User: The target is a Pseudoxanthomonas response regulator, possibly just one domain: MTRILLVEDEADLLAMVSEALDLHGMAVTEAQTGEKAIEILRREPPFDIVISDIAMPGSASGIDVAREVAERHPAVRVILTSGHPLSHFPPLPKRISFLPKPYRVKQLIDLLSSKG
The starting minibinder has 69 residues: MTESEKIRKEKLKELHKKIRKVPKEMFEDVADIFLELFGIGPDLSDEEFDRKVKELFEILDRLEAKAKQ

A model of the two together, with the target as the first chain:
């Protein structure tokens, strides 16, 4: 069973995407902040995939989450989501997948199923 | 947060509550509409946003009524 850490500050969106992933047979751990996501990453066994929004309130962005993953478990896939185009951000590590909003459930599932 | 943004958040919360009651086989299609609304909402006028929300409520009401038959 694929283990996913899903990081999204909007509670209703977080719950919606979690339920979609669960219906596709994935085990989802939720975090509403980058700080909480980093705490989970430090405490839990490695996830298969980390999905995080880039812009979140607080001191840790999705880029900070991705950095934590790269330092602790470089083989773990990271998908960053944003309502802004990729060109809006500083260069991202090449192994990170970018998924612009809005996206469809099928787009997300297809991305998760590909070898990235 | 503006008054418009507060109203939109409340409408999205109510939509989410109704979506959770949808039969599983319909969830993905309805979730895609919710995800689109969440993603493009900032670019919509209040009228466009309200129209999309109303459309989704109507879909959800039909699904709820059908489930009770």
């Amino acid at each position: 069973m694929t283990r996913i850490l899903l990081v999204e500050d909007e509670a209703d969106l977080l719950a919606m995407v979690s339920e979609a992933l669960d219906l596709h047979g994935m085990a989802v751990t939720e975090a509403q902040t980058g700080e909480k996501a980093i705490e989970i990453l430090r405490r839990e066994p490695p996830f298969d995939i980390v999905i995080s929004d880039i812009a979140m309130p607080g001191s840790a962005s999705g880029i900070d989450v991705a950095r934590e993953v790269a330092e602790r478990h470089p083989a773990v896939r990271v998908i960053l989501t944003s309502g802004h185009p990729l060109s809006h951000f500083p260069p991202l590590p090449k192994r990170i997948s970018f998924l612009p909003k809005p996206y469809r459930v099928k787009q997300l599932i297809d991305l998760l199923s590909s070898k990235g | 947060m503006t008054e418009s943004e507060k109203i939109r958040k409340e409408k999205l919360k109510e939509l989410h509550k109704k979506i959770r009651k949808v039969p599983k086989e319909m969830f993905e299609d309805v979730a895609d509409i919710f995800l689109e609304l969440f993603g493009i909402g900032p670019d919509l006028s209040d009228e466009e946003f309200d129209r999309k929300v109303k459309e989704l409520f109507e879909i959800l009401d039909r699904l709820e009524a059908k489930a009770k038959q």
Where does it sit?

Reply: All structures here are modeled, so every binding effect is a prediction. The binder's first two helices cover the target's hydrophobic Leu13, Met16, Ala20 and Leu23. Around these lie the target's Glu10, Asp12, Glu19, His24 and the stretch from Lys101 to Val105.

User: Call the running best the template. How does F38Y/G39A affect binding?

Reply: Predicted binding increases, making this the template. On binder helix 2, Tyr38 keeps phenylalanine's packing against target Glu10 and Leu13 and adds a hydrogen bond to Glu10. Ala39 rests on target Lys101 and Pro102, where glycine only grazed the proline. Either swap could be responsible.

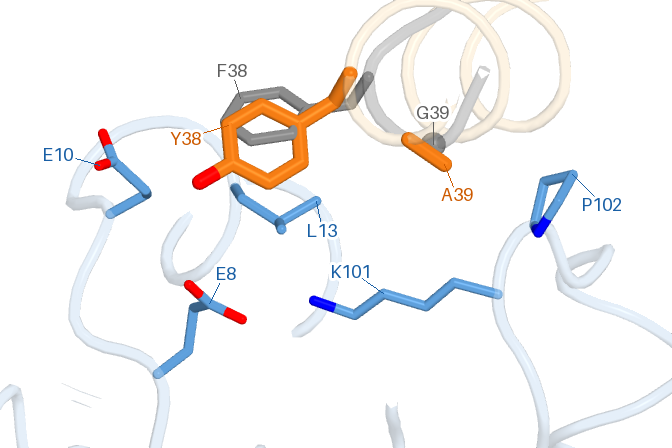
F38Y/G39A near target Glu10, Leu13, Lys101 and Pro102, with old side chains gray, new ones orange and target residues blue. These views use one predicted model apiece and draw its polar contacts as dashes; the discussion ignores those that don't recur across predictions.

User: What is your verdict on K13L/I19L/K24R/Y38T?

Reply: Very unfavorable; predicted binding drops sharply. Thr38 loses the hydrogen bond to target Glu10, Leu19 leaves target Met16, and binder Leu13 only brushes target Asp12. Arg24 still meets target Leu23. The losses probably add up.

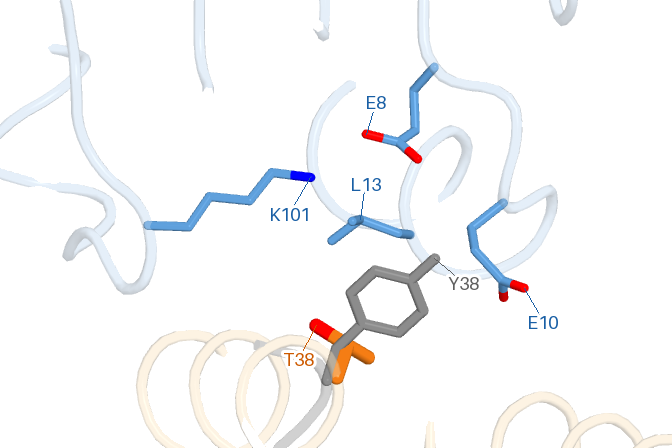
Y38T near target Glu10 and Leu13.

User: Does K13T/K24M hurt binding?

Reply: No, predicted binding is essentially unchanged, and the template stays. Thr13, on helix 1, adds a hydrogen bond to target Asp12, while Met24 lies against target Leu23 as lysine did.

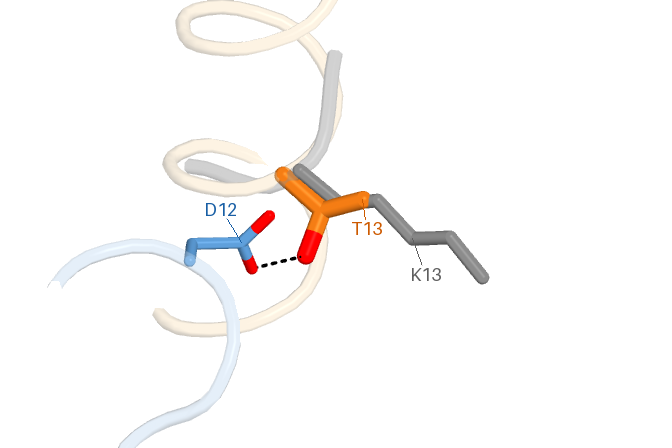
K13T beside target Asp12.

User: What is the impact of K13H/I59L?

Reply: Modeled binding increases, and both swaps carry forward. His13 keeps lysine's packing against target Asp12 and adds a hydrogen bond. Position 59, on helix 3, stays off the target. Histidine seems the likelier contributor, but threonine's variant made that bond without a gain, so ring shape or Leu59 may matter.

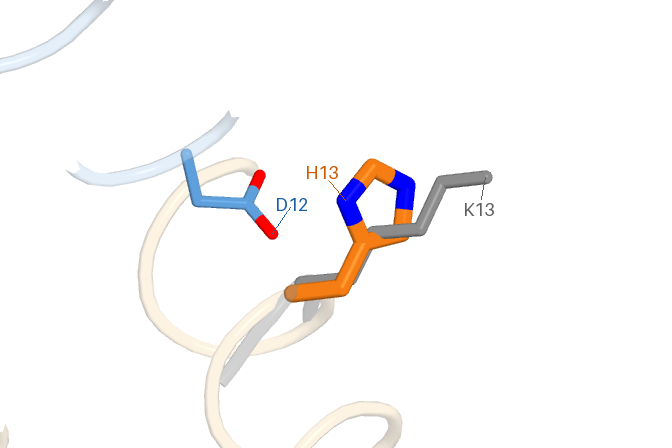
K13H beside target Asp12.

User: How would you judge K24H/D32Q?

Reply: Unfavorable; computed binding falls steeply. His24 hardly reaches target Leu23. Gln32 retains aspartate's contact with target Arg104 and hydrogen bond to the Val105 backbone, but binder Leu35 and Glu36 lose target Tyr103 and Pro102, even as Leu35 gains Val17. The longer glutamine may shift helix 2.

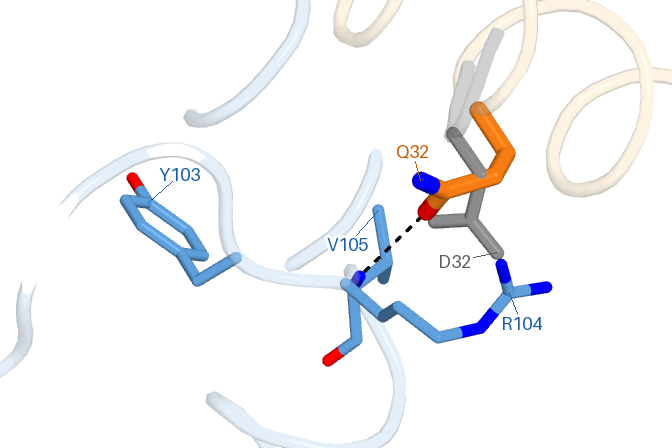
D32Q near target Tyr103, Arg104 and Val105.

User: Does R20K/D32N weaken binding?

Reply: No, it is predicted to stay about level, so neither swap is kept. Lys20 skims target Glu19 as arginine did. Asn32 preserves aspartate's contacts, suggesting that the backbone hydrogen bond needs no negative charge.

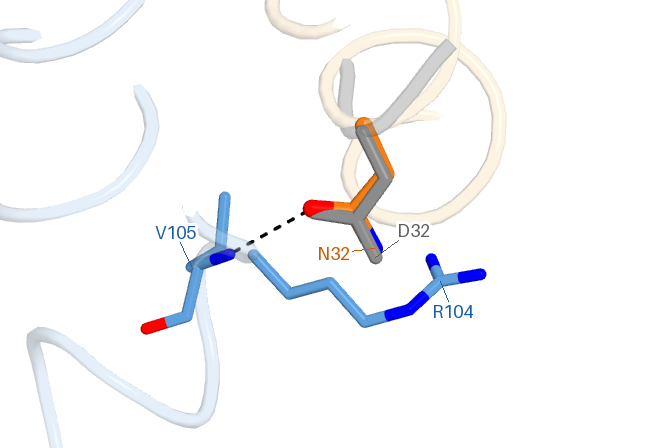
D32N beside target Arg104 and Val105.

User: What does D32N/E36K do to binding?

Reply: Predicted strength is about the same, and the template stands. Asn32 again holds its contacts, and Lys36 leans on target Pro102 as glutamate did, despite the reversed charge.

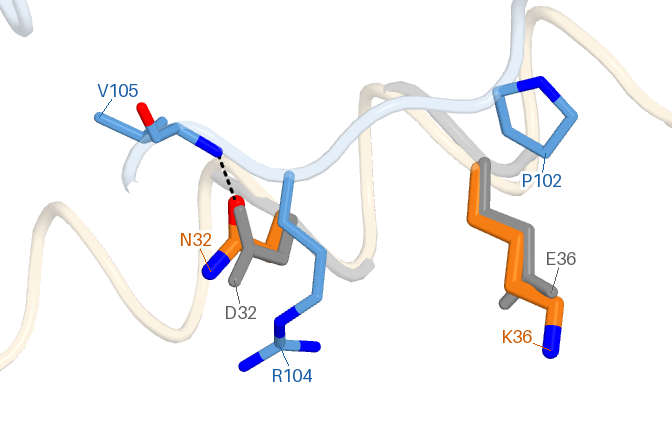
D32N/E36K near target Pro102, Arg104 and Val105.

User: Your verdict on R20M/L35V?

Reply: Unfavorable; expected binding goes down. Met20 gains packing against target Glu19 and Val35 still reaches target Leu13 and Tyr103, but binder Ala39 loses target Lys101. Valine, shorter and less suited to helices, may seat helix 2 less well.

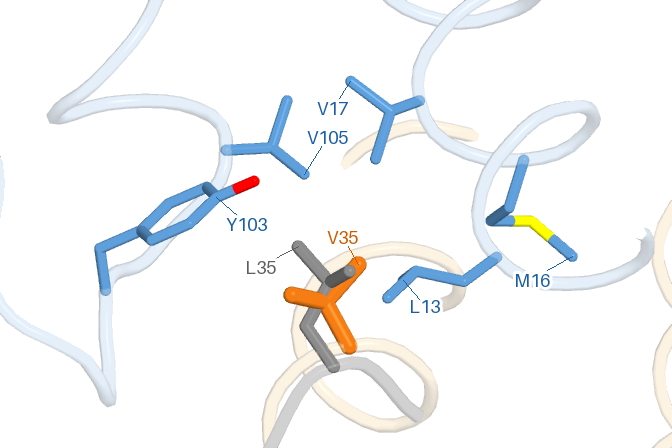
L35V among target Leu13, Val17 and Tyr103.

User: Does H13Y/D32Y/F34K/I40M hurt?

Reply: Yes, predicted binding suffers greatly, and the variant has no reliable placement to read contacts from. Plausibly, lysine suits target Met16 poorly where Phe34 covered it, and tyrosine is too bulky for Asp32's place by the target backbone.

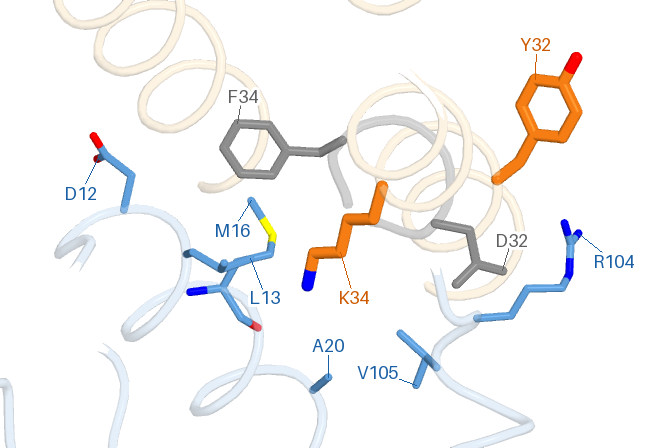
F34K and D32Y laid onto the template's pose, near target Asp12, Met16, Arg104 and Val105.

User: What is the effect of H13Y/F27D/D32Y/L35V?

Reply: Computed binding decreases sharply, and the pose is again uncertain. The template's Phe27 spans target Met16, Glu19, Ala20 and Leu23, so aspartate would put charge on a largely greasy patch. However, the other three swaps also appear in earlier losing variants.

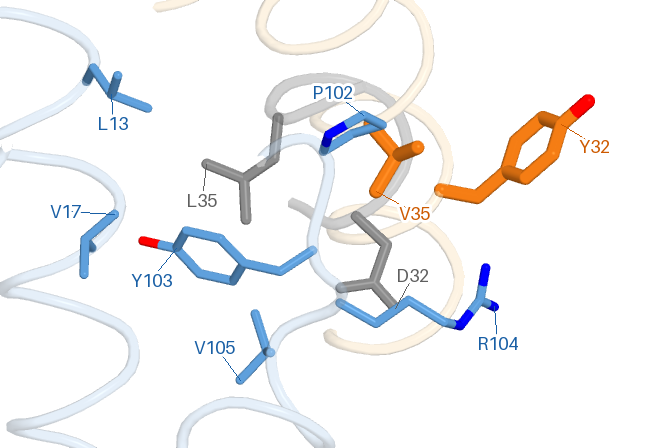
L35V and D32Y laid onto the template's pose, near target Leu13, Tyr103, Arg104 and Val105.

User: How do you rate H13K/Y38K?

Reply: Very unfavorable; predicted binding plunges. Lys38 forms salt bridges with target Glu10 and Asp12, but the ring's packing goes, and Lys13 lets go of Asp12. Binder Lys9 and His16 also lose their bonds to those acids, so the new pairing may merely displace existing ones.

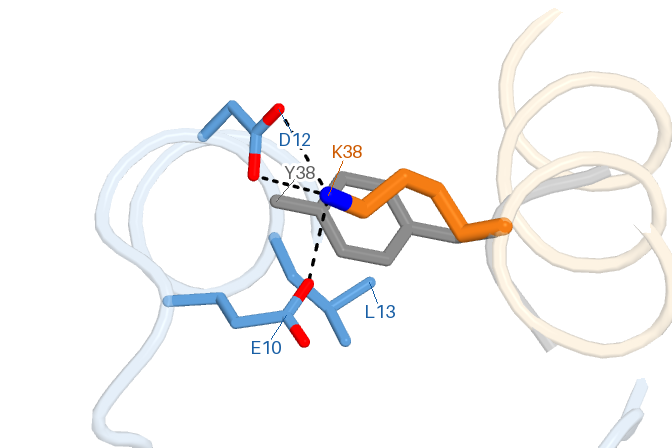
Y38K near target Glu10, Asp12 and Leu13.

User: Does L35F/A39L harm binding?

Reply: Yes, severely in the predictions. Phe35 keeps target Leu13 but trades Tyr103 for Val17, while Leu39 touches the same residues as alanine. The contacts hardly explain so large a drop; crowding is one possibility.

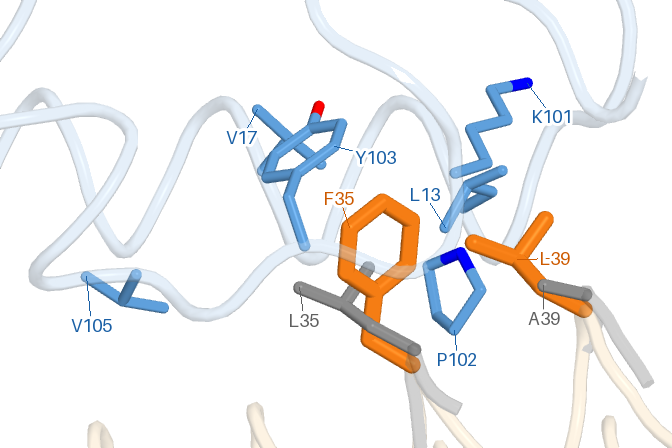
L35F/A39L near target Leu13, Val17, Lys101, Pro102 and Tyr103.

User: Identify the impact of R20N/L35N.

Reply: Modeled binding decreases greatly. Asn20 gives up a marginal contact with target Glu19, and Asn35 keeps target Leu13 but loses Tyr103. A polar amide is probably costly in these hydrophobic surroundings.

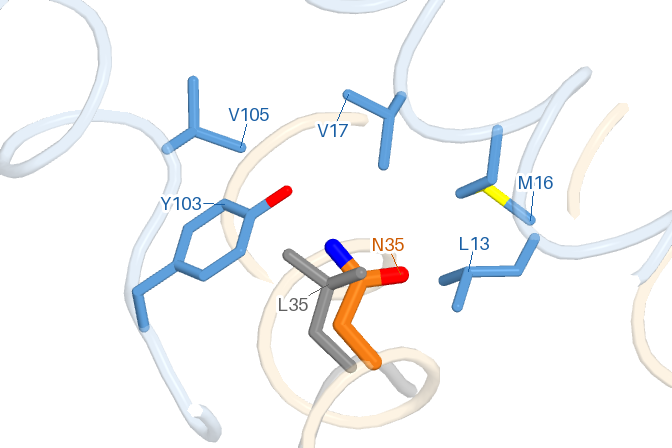
L35N among target Leu13, Met16, Val17 and Tyr103.

User: What verdict does I19Y/E28V get?

Reply: Unfavorable; predicted binding is far weaker. Tyr19 still meets target Met16, but Val28 cannot make glutamate's hydrogen bond to target His24. Binder Phe27 also loses target Met16 and Ala20, and Tyr38 its bond to Glu10, suggesting a wider shift.

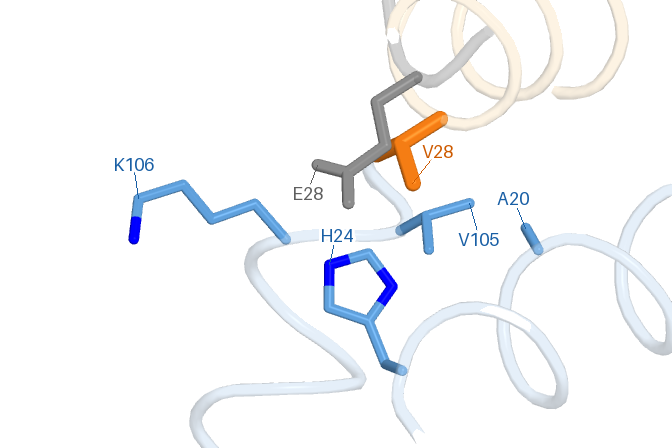
E28V near target His24 and Val105.

User: Does L35R/Y38F hurt binding?

Reply: Yes, the predicted loss is large, with no dependable pose. Phe38 lacks the hydroxyl that bonded target Glu10, and Arg35 would probably bury a charge beside target Leu13.

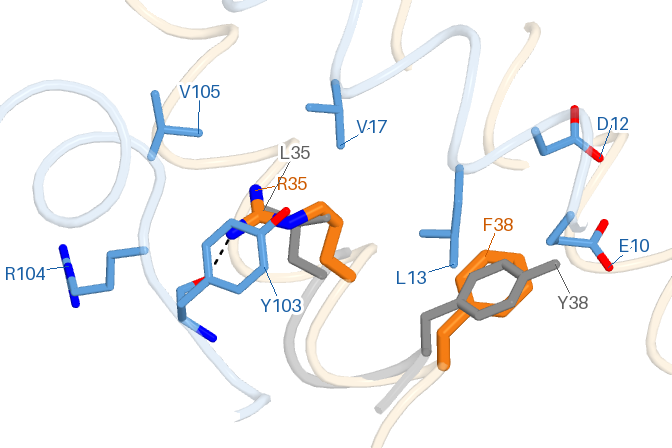
L35R/Y38F laid onto the template's pose, near target Glu10, Leu13 and Tyr103.

User: How does R8K/K17M/D32N/K52R change binding?

Reply: Predicted binding increases, and this becomes the template. Positions 8 and 52 remain off the target, Met17 newly grazes target Asp12, and Asn32 keeps aspartate's contacts. Binder Leu35 actually loses its packing against target Leu13 and Tyr103. The contacts do not explain the gain, and earlier variants with D32N were neutral.

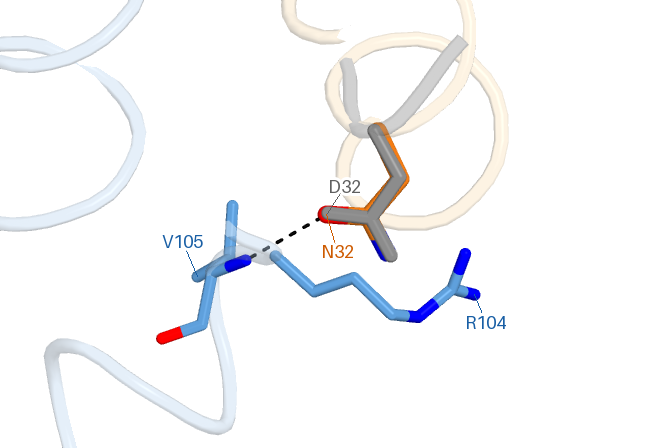
D32N beside target Arg104 and Val105.

User: How would you judge E36K/G41K?

Reply: Unfavorable; expected binding drops steeply. Lys36 only skims target Pro102, where glutamate packed, and position 41 stays off the target. E36K was tolerated alongside D32N earlier, so losing Gly41 is the likelier cause, perhaps by straining the binder's backbone.

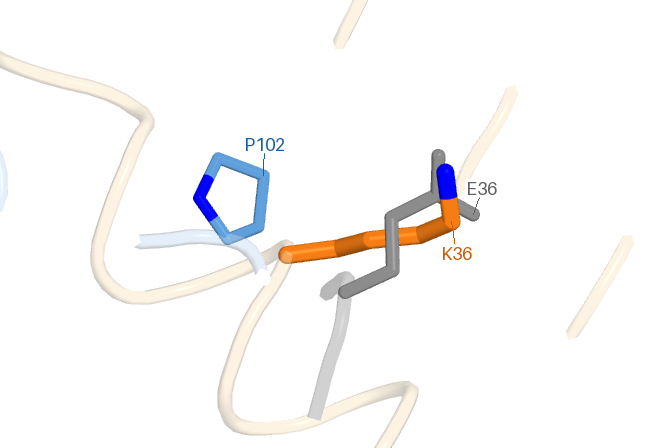
E36K beside target Pro102.

User: Which design is best overall?

Reply: The one carrying R8K/K13H/K17M/D32N/F38Y/G39A/K52R/I59L: MTESEKIKKEKLHELHMKIRKVPKEMFEDVANIFLELYAIGPDLSDEEFDRRVKELFELLDRLEAKAKQ
It is predicted to bind far better than the start, with a confidently modeled interface.

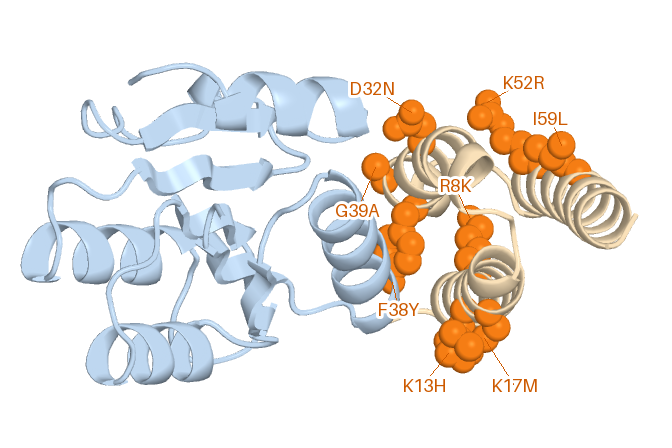
The final complex, with the target pale blue, the binder pale orange and side chains that differ from the start as orange spheres.

User: What does this target want from a binder?

Reply: The predictions favor a hydrophobic center, with binder Ile19, Phe27, Ala31 and Phe34 around target Met16, ringed by polar partners. Binder Lys9 and Tyr38 engage target Glu10, His13 and His16 bond to target Asp12, and Glu28 bonds to target His24. They also favor a short aspartate or asparagine at binder position 32 for the target's Val105 backbone, alanine at 39 against target Pro102, and a long, flexible side chain at 24 over target Leu23.

Leucine is the safest choice at binder position 35: it has no steady contact in the final model, yet every variant replacing it fares worse. The predictions also disfavor losing the ring at 38, adding bulk at 32 or 39, putting charge at 27 or 34, and lysine at 41, though each warning rests on swaps made in combination.